Mutating a nanobody against ApaG

The target is the Co2+/Mg2+ efflux protein ApaG from a Saprospiraceae bacterium.

Target sequence: MTSLTTKGVNVDIKVDFHTESDTDGRAGFIFIYHISIRNHNRFPVQLLSRHWRIFDSNGEVRYVDGEGVVGLQPIIEPDQIFDYSSFCNLSTELGTMSGTYTLENLHSGNLFEVDIPTFELATPAIMN

Starting nanobody, numbered sequentially rather than by an antibody scheme: EVQLVESGGGLVQAGGSLRLSCVASGINLGDIIMAWYRQPPGNERDWVATIFRGTINYADSVKGRFTVSRDNAKNTLYLQMNSLEPEDTATYYCWDPINDIWGQGTLVTVSS

Backbone model:
Amino acid sequence: MTSLTTKGVNVDIKVDFHTESDTDGRAGFIFIYHISIRNHNRFPVQLLSRHWRIFDSNGEVRYVDGEGVVGLQPIIEPDQIFDYSSFCNLSTELGTMSGTYTLENLHSGNLFEVDIPTFELATPAIMN
Amino acid sequence: EVQLVESGGGLVQAGGSLRLSCVASGINLGDIIMAWYRQPPGNERDWVATIFRGTINYADSVKGRFTVSRDNAKNTLYLQMNSLEPEDTATYYCWDPINDIWGQGTLVTVSS
């Protein structure tokens, strides 16, 4: 589990290896990441967008940018937690993810970024 | 503060060998993903190898000629380069992708 707090917003991450991709003939390693976002501020925040950097251990780097997460732009009230899960496909058994969320302070209207700490994607075989 | 310092570069004849070192401070190399990259003169940085614990991936262009190893007691990552070719001429960097920290690099020049 990896955790980081930025500007009163805590991001906790847990990763599980799901399976090798053997359907449709594409090789890959599918990881599920579970993210908990906790708002420790006295103001509500809204998650507007995400930016991911994904490093695959064959040297490839790719970026994913999008509005919200899992089709939502959740409003996270003071002391509230928002949880979600999603998938990352790597070509190898090993890589990393890192990124940022862009949030809005709903009292002030100001935008701010929250860091997603770098976390490892590794199969059980690699972790031994 | 995390710091990475490469050393061991120099001038070498084609067919020769060099061993590069990457000494880390502020982190323990034994349990983290690390990578070697190189930047040929006037070009982009190219991936060379990635190491995590007992697993090492190599770029096709260096496979069989380069070997990565790690000495946890010295907190040092190594790149053993054999059968060097003029195309291997580059500044070599080690990289910590977790903290996004690069070393300052060490220059390898392979003469024909």
């Amino acid at each position: 589990m990896t955790s980081l707090t930025t500007k009163g917003v805590n991001v906790d991450i847990k990763v599980d290896f799901h399976t090798e991709s053997d359907t449709d003939g594409r090789a890959g390693f599918i990881f599920i990441y579970h993210i908990s976002i906790r708002n420790h501020n006295r103001f509500p925040v809204q998650l507007l967008s995400r930016h991911w950097r994904i490093f695959d251990s064959n040297g490839e780097v790719r970026y994913v940018d999008g509005e919200g997460v899992v089709g939502l732009q959740p409003i996270i009230e003071p002391d509230q937690i928002f949880d979600y899960s999603s998938f990352c496909n790597l070509s190898t058994e090993l890589g990393t993810m890192s990124g940022t969320y862009t949030l809005e302070n709903l009292h002030s209207g100001n935008l701010f970024e929250v860091d997603i700490p770098t976390f490892e994607l590794a199969t059980p075989a690699i972790m031994n | 503060e995390v710091q990475l310092v490469e050393s061991g570069g120099g001038l070498v004849q084609a067919g020769g060998s060099l061993r590069l070192s990457c000494v880390a401070s502020g982190i323990n190399l034994g349990d983290i993903i690390m990578a070697w990259y190189r930047q040929p003169p006037g070009n982009e940085r190219d991936w060379v190898a990635t190491i995590f614990r007992g697993t090492i991936n190599y770029a096709d262009s260096v496979k069989g000629r380069f070997t990565v190893s790690r000495d946890n007691a010295k907190n040092t990552l190594y790149l053993q380069m054999n059968s060097l070719e003029p195309e291997d001429t580059a500044t070599y960097y080690c990289w910590d992708p977790i903290n996004d920290i690069w070393g300052q690099g060490t220059l390898v020049t392979v003469s024909s």

All structures and binding outcomes here are computed, and none has been checked by experiment.

Problem: The first mutant changes the binder's threonine 55 to phenylalanine and aspartate 100 to glutamate. Thr55, in CDR2, touches target Ile126, while Asp100, in CDR3, forms a salt bridge with target Arg53. What is the expected effect on binding?

Solution: It is expected to enhance binding greatly, and this mutant becomes the parent sequence. The new ring lies against target Leu94 and Ile126, plausibly burying more hydrophobic surface. Glu100 trades the salt bridge for a hydrogen bond to target Thr118, and binder Ile98 reaches target Phe119. This mutant alone cannot divide the credit.

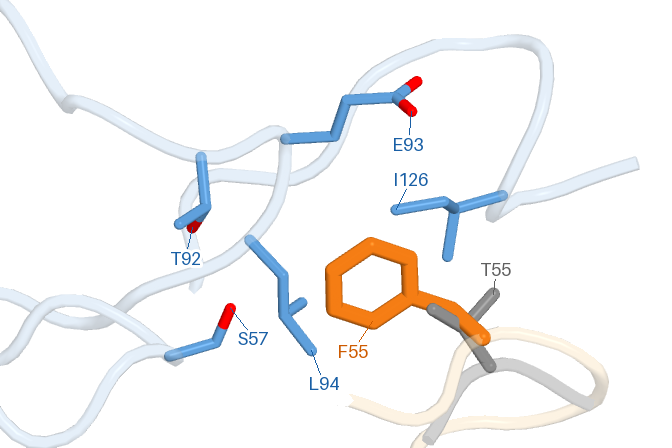
Threonine 55 to phenylalanine near target Leu94 and Ile126, with the old side chain gray, the new one orange and target residues blue. Each close-up shows one of several predicted models, with close polar atoms joined by dashes; the text follows the consensus of the predictions, so the two can differ.

Problem: Binder Phe55 now rests on target Leu94 and Ile126. Is predicted binding weaker or stronger if we return phenylalanine 55 to threonine, keeping Glu100?

Solution: Much weaker in the model, so the ring stays. Threonine reaches Ile126 but not Leu94, and binder Ile98 loses target Phe119. This isolates position 55 and suggests that the large hydrophobic side chain drives much of the earlier gain.

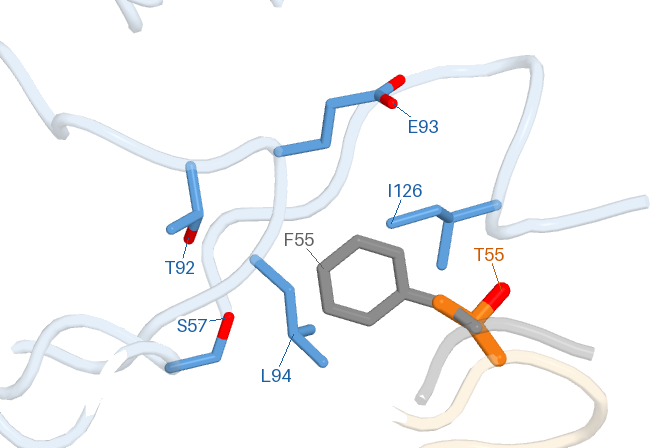
Phenylalanine 55 to threonine, beside target Leu94 and Ile126.

Problem: In CDR2, Phe52 contacts target Leu94, Ile126 and Met127. In CDR3, Ile98 contacts target Phe119 and Glu120. What happens to predicted binding with phenylalanine 52 to tyrosine plus isoleucine 98 to tyrosine?

Solution: It likely goes down, and neither mutation is kept. Tyr52 holds the old contacts and adds a hydrogen bond to target Glu120. Tyr98, however, shifts to target Thr118, which binder Glu100 releases. Disturbed CDR3 packing may outweigh the new bond, though either mutation could be responsible.

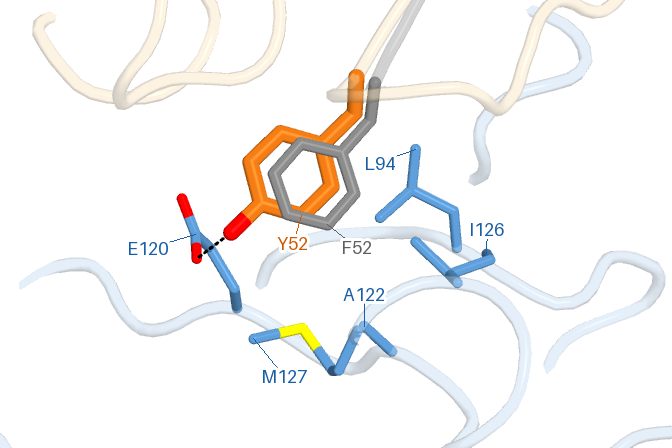
Phenylalanine 52 to tyrosine, with target Leu94, Glu120, Ile126 and Met127.

Problem: Asn57, in CDR2, only grazes the target's loop residues Ser57, Asn58 and Thr92. In the model, does asparagine 57 to leucine tighten or loosen the complex?

Solution: Neither; the modelled complex holds about as well, and the parent sequence stands. Leucine sits more snugly against the same residues, but these are polar and probably offer little reward for a hydrophobic side chain.

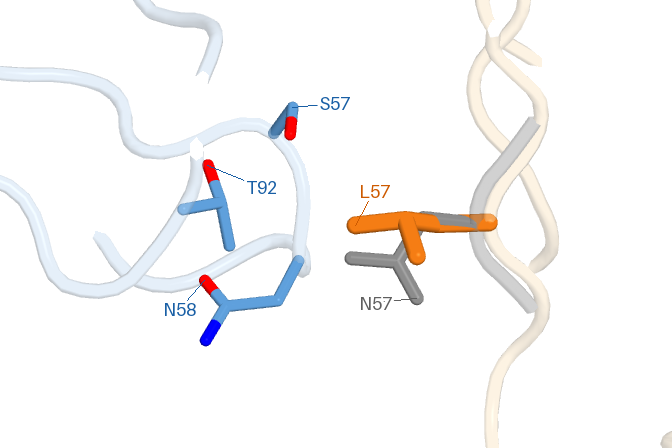
Asparagine 57 to leucine, near target Ser57, Asn58 and Thr92.

Problem: Binder Phe55 covers target Leu94 and Ile126, and Pro97, in CDR3, touches target Thr96. What effect should we expect from phenylalanine 55 to leucine with proline 97 to methionine?

Solution: The pair is expected to diminish binding sharply and is dropped. Leu55 keeps both partners. Met97 moves onto target Phe55, which binder Trp95 no longer touches, and binder Ile98 loses target Phe119. Removing a rigid proline may unsettle CDR3, but the smaller residue at 55 could also matter.

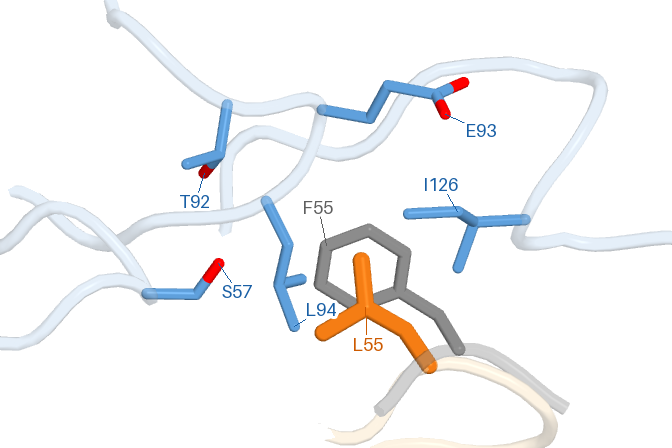
Phenylalanine 55 to leucine, with target Leu94 and Ile126.

Problem: With the parent's Pro97 against target Thr96, is the binder predicted to be weaker or stronger after proline 97 to tyrosine alone?

Solution: Far weaker by prediction, so proline remains. Like methionine, tyrosine contacts target Phe55, while binder Trp95 loses that residue and binder Ile98 loses target Phe119. A bulky side chain here seems to displace its neighbors, and proline's hold on the loop's shape may be missed too.

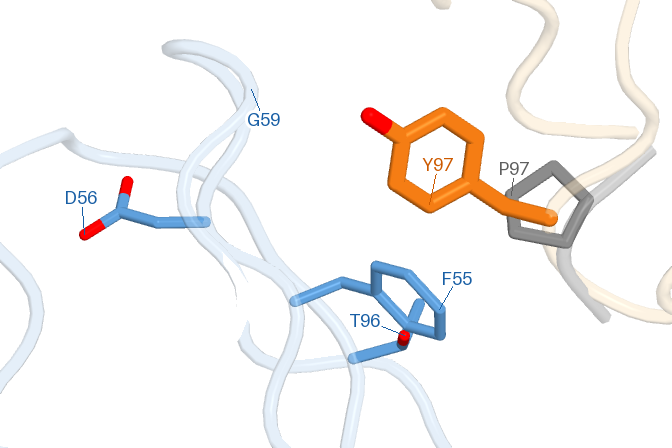
Proline 97 to tyrosine, near target Phe55 and Thr96.

Problem: What happens to modelled binding when phenylalanine 55 to glutamine replaces the binder's ring on target Leu94 and Ile126?

Solution: It likely falls steeply, and the mutation is discarded. The model finds no reliable way to seat this mutant, so there are no contacts to interpret. A polar amide is presumably a poor partner for this hydrophobic patch.

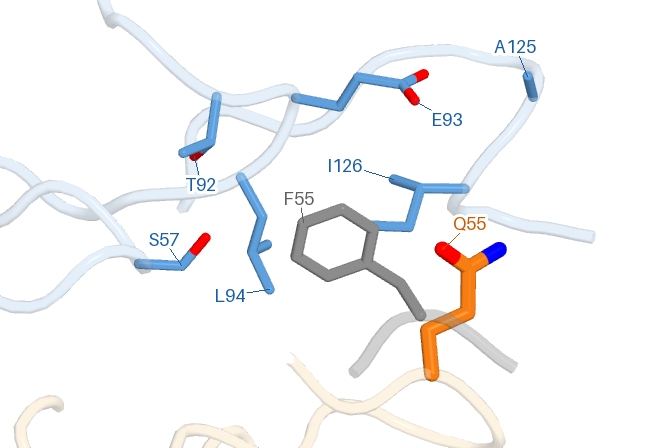
Phenylalanine 55 to glutamine, with target Leu94 and Ile126.

Problem: Binder Phe55 spans target Leu94 and Ile126, while binder Asn57 skims target Ser57, Asn58 and Thr92. Does phenylalanine 55 to threonine plus asparagine 57 to glutamine tighten or loosen the computed complex?

Solution: It loosens the computed complex greatly, leaving the parent in place. Gln57 hydrogen-bonds to target Ser57, but Thr55 again misses Leu94. Threonine alone already causes a large drop, so we learn only that glutamine does not rescue it.

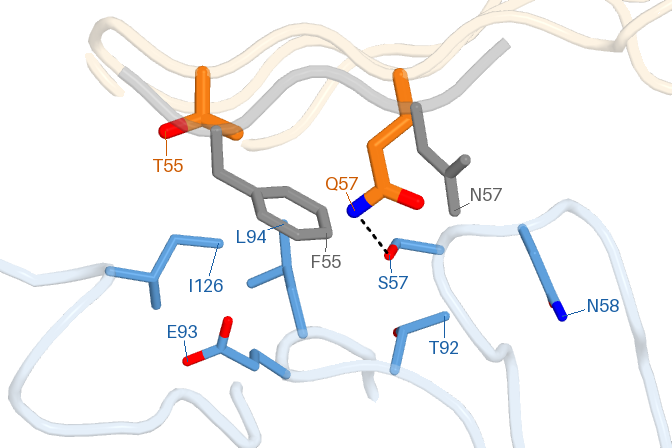
Asparagine 57 to glutamine and phenylalanine 55 to threonine, near target Ser57, Leu94 and Ile126.

Problem: What is the expected effect of phenylalanine 55 to asparagine, at the binder position that meets target Leu94 and Ile126?

Solution: It is expected to diminish binding greatly and is not kept. Asparagine reaches only Ile126, and binder Ile98 comes off target Phe119. As with threonine, a short polar side chain apparently cannot cover the patch.

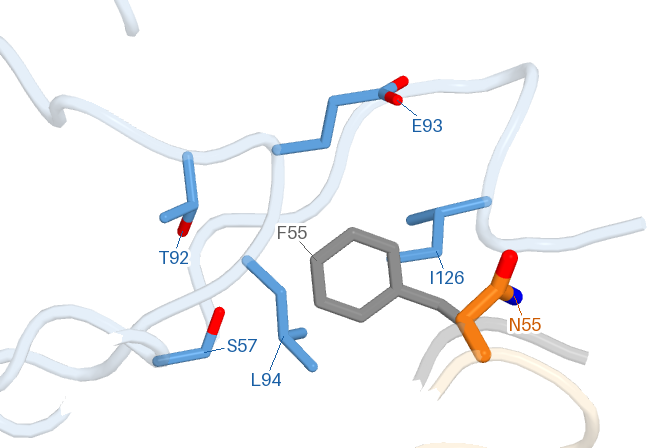
Phenylalanine 55 to asparagine, beside target Leu94 and Ile126.

Problem: Thr50, in CDR2, nestles against target Ser57 and hydrogen-bonds to its backbone. Weaker or stronger in the model: the binder with threonine 50 to methionine?

Solution: Much weaker as modelled, with no trustworthy bound arrangement, so threonine stays. Methionine lacks the hydroxyl and is longer, so it may both forfeit the hydrogen bond and crowd a close fit.

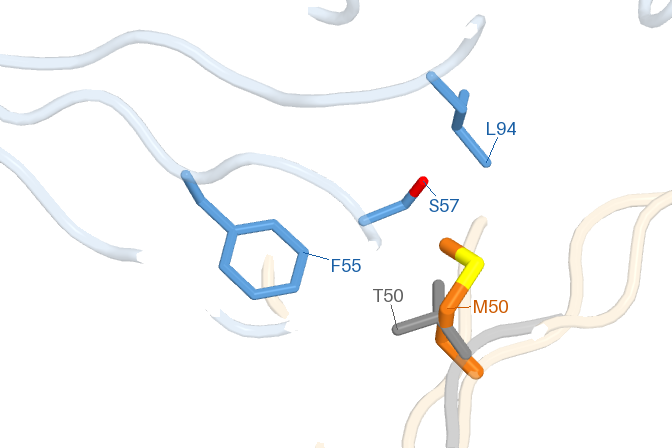
Threonine 50 to methionine, with target Phe55, Ser57 and Leu94.

Problem: Asp31, in CDR1, has no lasting contact with the target, whereas binder Phe55 lies on target Leu94 and Ile126. What happens to predicted binding with aspartate 31 to tryptophan and phenylalanine 55 to leucine?

Solution: It likely goes down a long way, and both are dropped. Trp31 finds no steady partner either. Leu55 touches only Leu94, and binder Ile98 loses target Phe119. Leucine is the likelier cause, suggesting that size or shape matters alongside hydrophobicity, but an indirect effect of Trp31 remains possible.

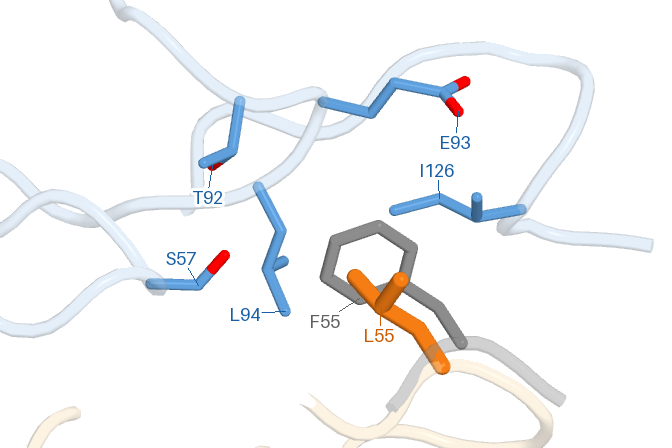
Phenylalanine 55 to leucine, shown with target Leu94 and Ile126.

Problem: Binder Asn57 brushes target Ser57, Asn58 and Thr92, and binder Pro97 meets target Thr96. In the model, does asparagine 57 to glutamate with proline 97 to tyrosine tighten or loosen the complex?

Solution: It loosens the modelled complex severely, and the parent is retained. No dependable placement emerges. Tyr97 is already costly alone, so the glutamate cannot be judged.

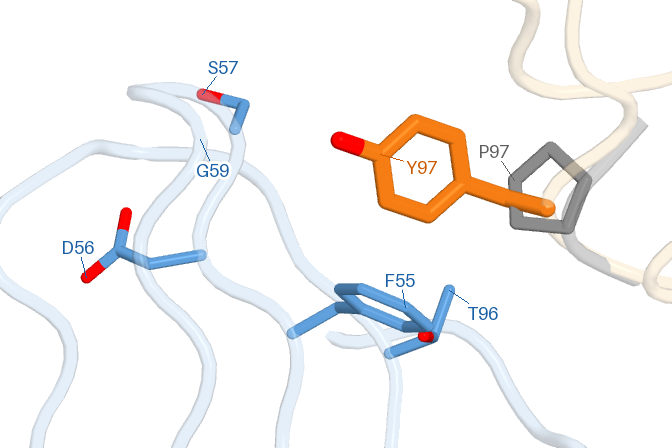
Proline 97 to tyrosine, with target Phe55, Gly59 and Thr96.

Problem: Binder Phe52 sits against target Leu94, Ile126 and Met127. What is the expected effect of phenylalanine 52 to glutamate?

Solution: It is expected to enhance binding, and this mutant becomes the parent sequence. Glu52 still touches Leu94 and Ile126, while binder Ile33 gains target Phe55 and Thr96. Yet the new charge sits near the like-charged target Glu120, and binder Arg53 loses its hydrogen bond to the backbone of target Met127. Removing the ring may let CDR1 settle closer, but the contacts do not fully explain the gain.

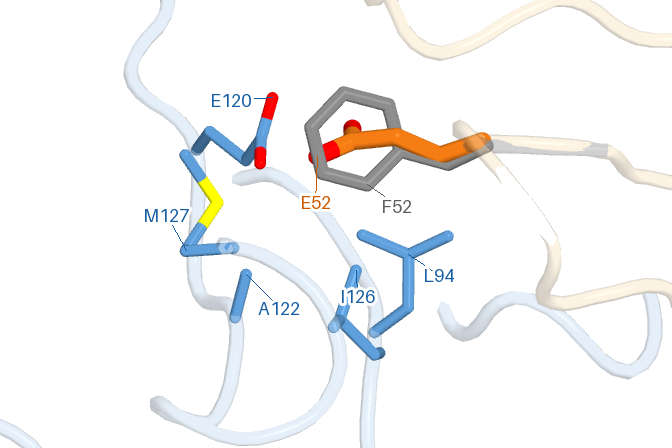
Phenylalanine 52 to glutamate, near target Leu94, Glu120 and Ile126.

Problem: In the new parent, Ile98 leans on target Phe119 and Glu120, and Glu100 hydrogen-bonds to target Thr118. Is predicted binding weaker or stronger with isoleucine 98 to leucine and glutamate 100 to arginine?

Solution: Far weaker in the prediction, so neither is adopted. Leu98 gives up its packing for a backbone hydrogen bond to Thr118. Arg100 makes only glancing contact with target Arg53, Ser98 and Thr118. Both the altered branching at 98 and a positive charge near that target arginine could contribute.

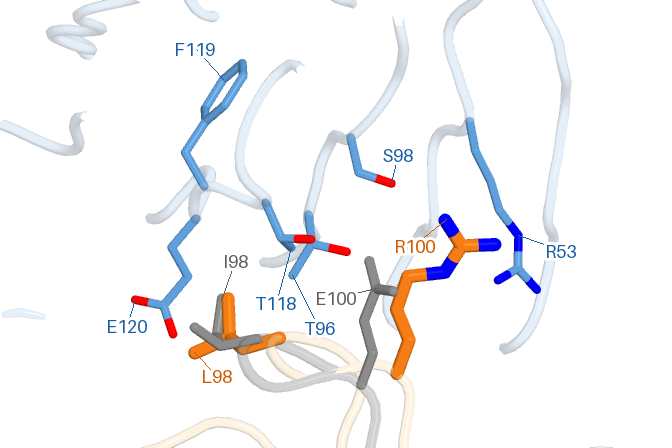
Isoleucine 98 to leucine and glutamate 100 to arginine, with target Arg53, Thr118, Phe119 and Glu120.

Problem: In this parent, binder Asn57 touches and hydrogen-bonds to target Ser57. What happens to computed binding with asparagine 57 to phenylalanine?

Solution: It likely drops sharply, and asparagine stays. The ring loses the hydrogen bond and reaches target Thr92 and Leu94, while binder Phe55 leaves Leu94 and picks up target Ala125. Since leucine is tolerated here in the previous parent, the trouble is probably bulk that displaces a key neighbor.

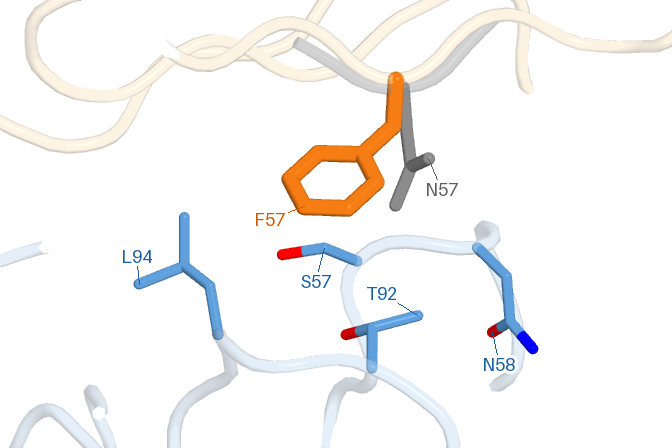
Asparagine 57 to phenylalanine, beside target Ser57, Thr92 and Leu94.

Problem: Binder Glu52 and Phe55 both contact target Leu94 and Ile126, with Glu52 close to target Glu120. Does glutamate 52 to leucine plus phenylalanine 55 to tyrosine tighten or loosen the modelled complex?

Solution: Neither; the modelled binding is about the same, and the parent stands. Leu52 keeps the packing without the charge. Tyr55 still covers the patch and hydrogen-bonds to the backbone of target Glu93. An aromatic ring at 55 seems to be what counts, although the mutations could offset each other.

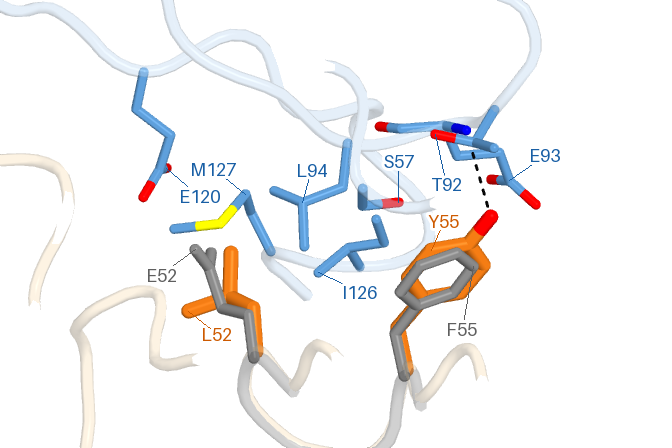
Phenylalanine 55 to tyrosine and glutamate 52 to leucine, with target Glu93, Leu94, Glu120 and Ile126.

Problem: Ile33, in CDR1, fits against target Phe55, Leu94 and Thr96, while binder Glu100 hydrogen-bonds to target Thr118. What should we expect from isoleucine 33 to tyrosine with glutamate 100 to glutamine?

Solution: The pair is expected to diminish binding greatly and is rejected. The model cannot place this mutant with confidence. Tyrosine may be too large for isoleucine's niche, but the lost charge at 100 is not tested separately.

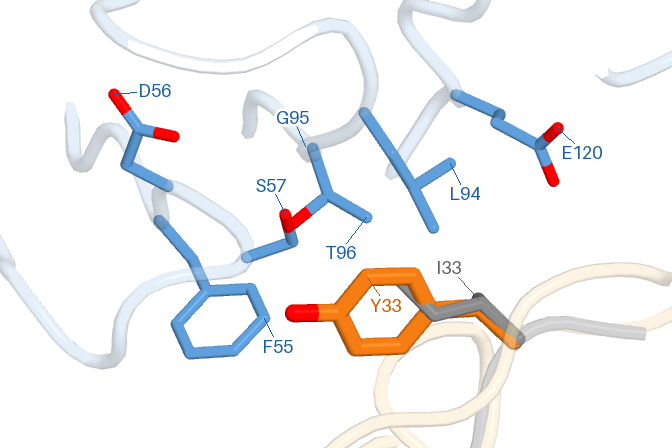
Isoleucine 33 to tyrosine, laid onto the parent's pose near target Phe55, Leu94 and Thr96.

Problem: Binder Ile33 touches target Phe55, Leu94 and Thr96, and binder Glu52 touches target Leu94 and Ile126. Weaker or stronger by prediction: isoleucine 33 to glutamine with glutamate 52 to leucine?

Solution: Much weaker as predicted, so the parent is unchanged. Gln33 keeps Leu94 and hydrogen-bonds to the backbone of target Gly95, but abandons target Phe55 and Thr96. Binder Asn57 also loses its hydrogen bond. Leu52 keeps its packing and appeared in a neutral mutant, so suspicion falls mainly on the polar residue at 33.

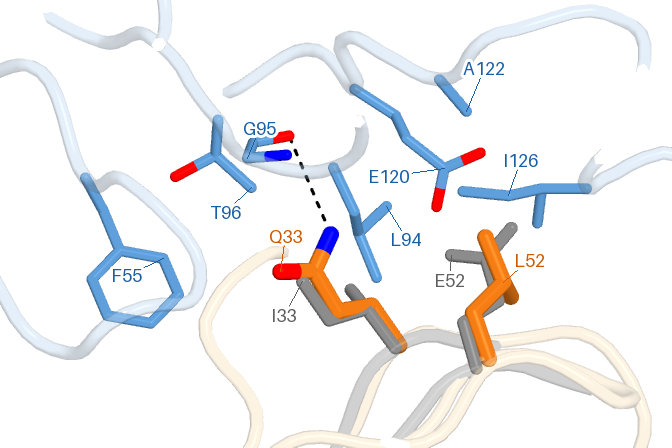
Isoleucine 33 to glutamine and glutamate 52 to leucine, with target Phe55, Leu94, Gly95 and Thr96.

The best design carries threonine 55 to phenylalanine, aspartate 100 to glutamate and phenylalanine 52 to glutamate. It has a confidently modelled interface and is predicted to bind far better than the start.

Final sequence: EVQLVESGGGLVQAGGSLRLSCVASGINLGDIIMAWYRQPPGNERDWVATIERGFINYADSVKGRFTVSRDNAKNTLYLQMNSLEPEDTATYYCWDPINEIWGQGTLVTVSS

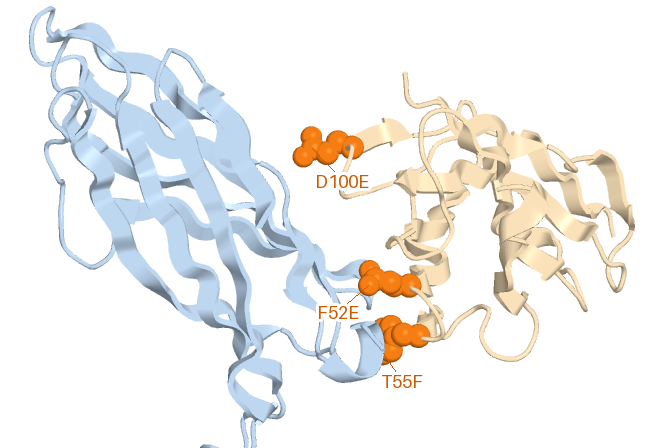
The final complex, with the target pale blue, the binder pale orange and the changed side chains as orange spheres.

For this target, the predictions most clearly favor an aromatic ring at binder position 55, bridging Leu94 on a target strand and Ile126 on a helix. Phenylalanine suits it, tyrosine appears tolerated, and threonine, asparagine and glutamine fare badly. Nearby, position 52 prefers glutamate to phenylalanine, with no clear sign that the charge is needed. Position 33 appears to want a compact hydrophobic side chain against target Phe55, Leu94 and Thr96.

Along the target's Ser57 loop, the predictions favor the small, hydrogen-bonding Thr50 and a modest side chain at binder position 57. In CDR3, they favor keeping Pro97, with Trp95 on target Phe55 and Ile98 on target Phe119, a contact that many of the poorer mutants lose. Glu100 reaches target Thr118, though its own contribution is unresolved. Avoid added bulk at binder positions 50, 57 and 97, and avoid trading hydrophobic packing for a new hydrogen bond.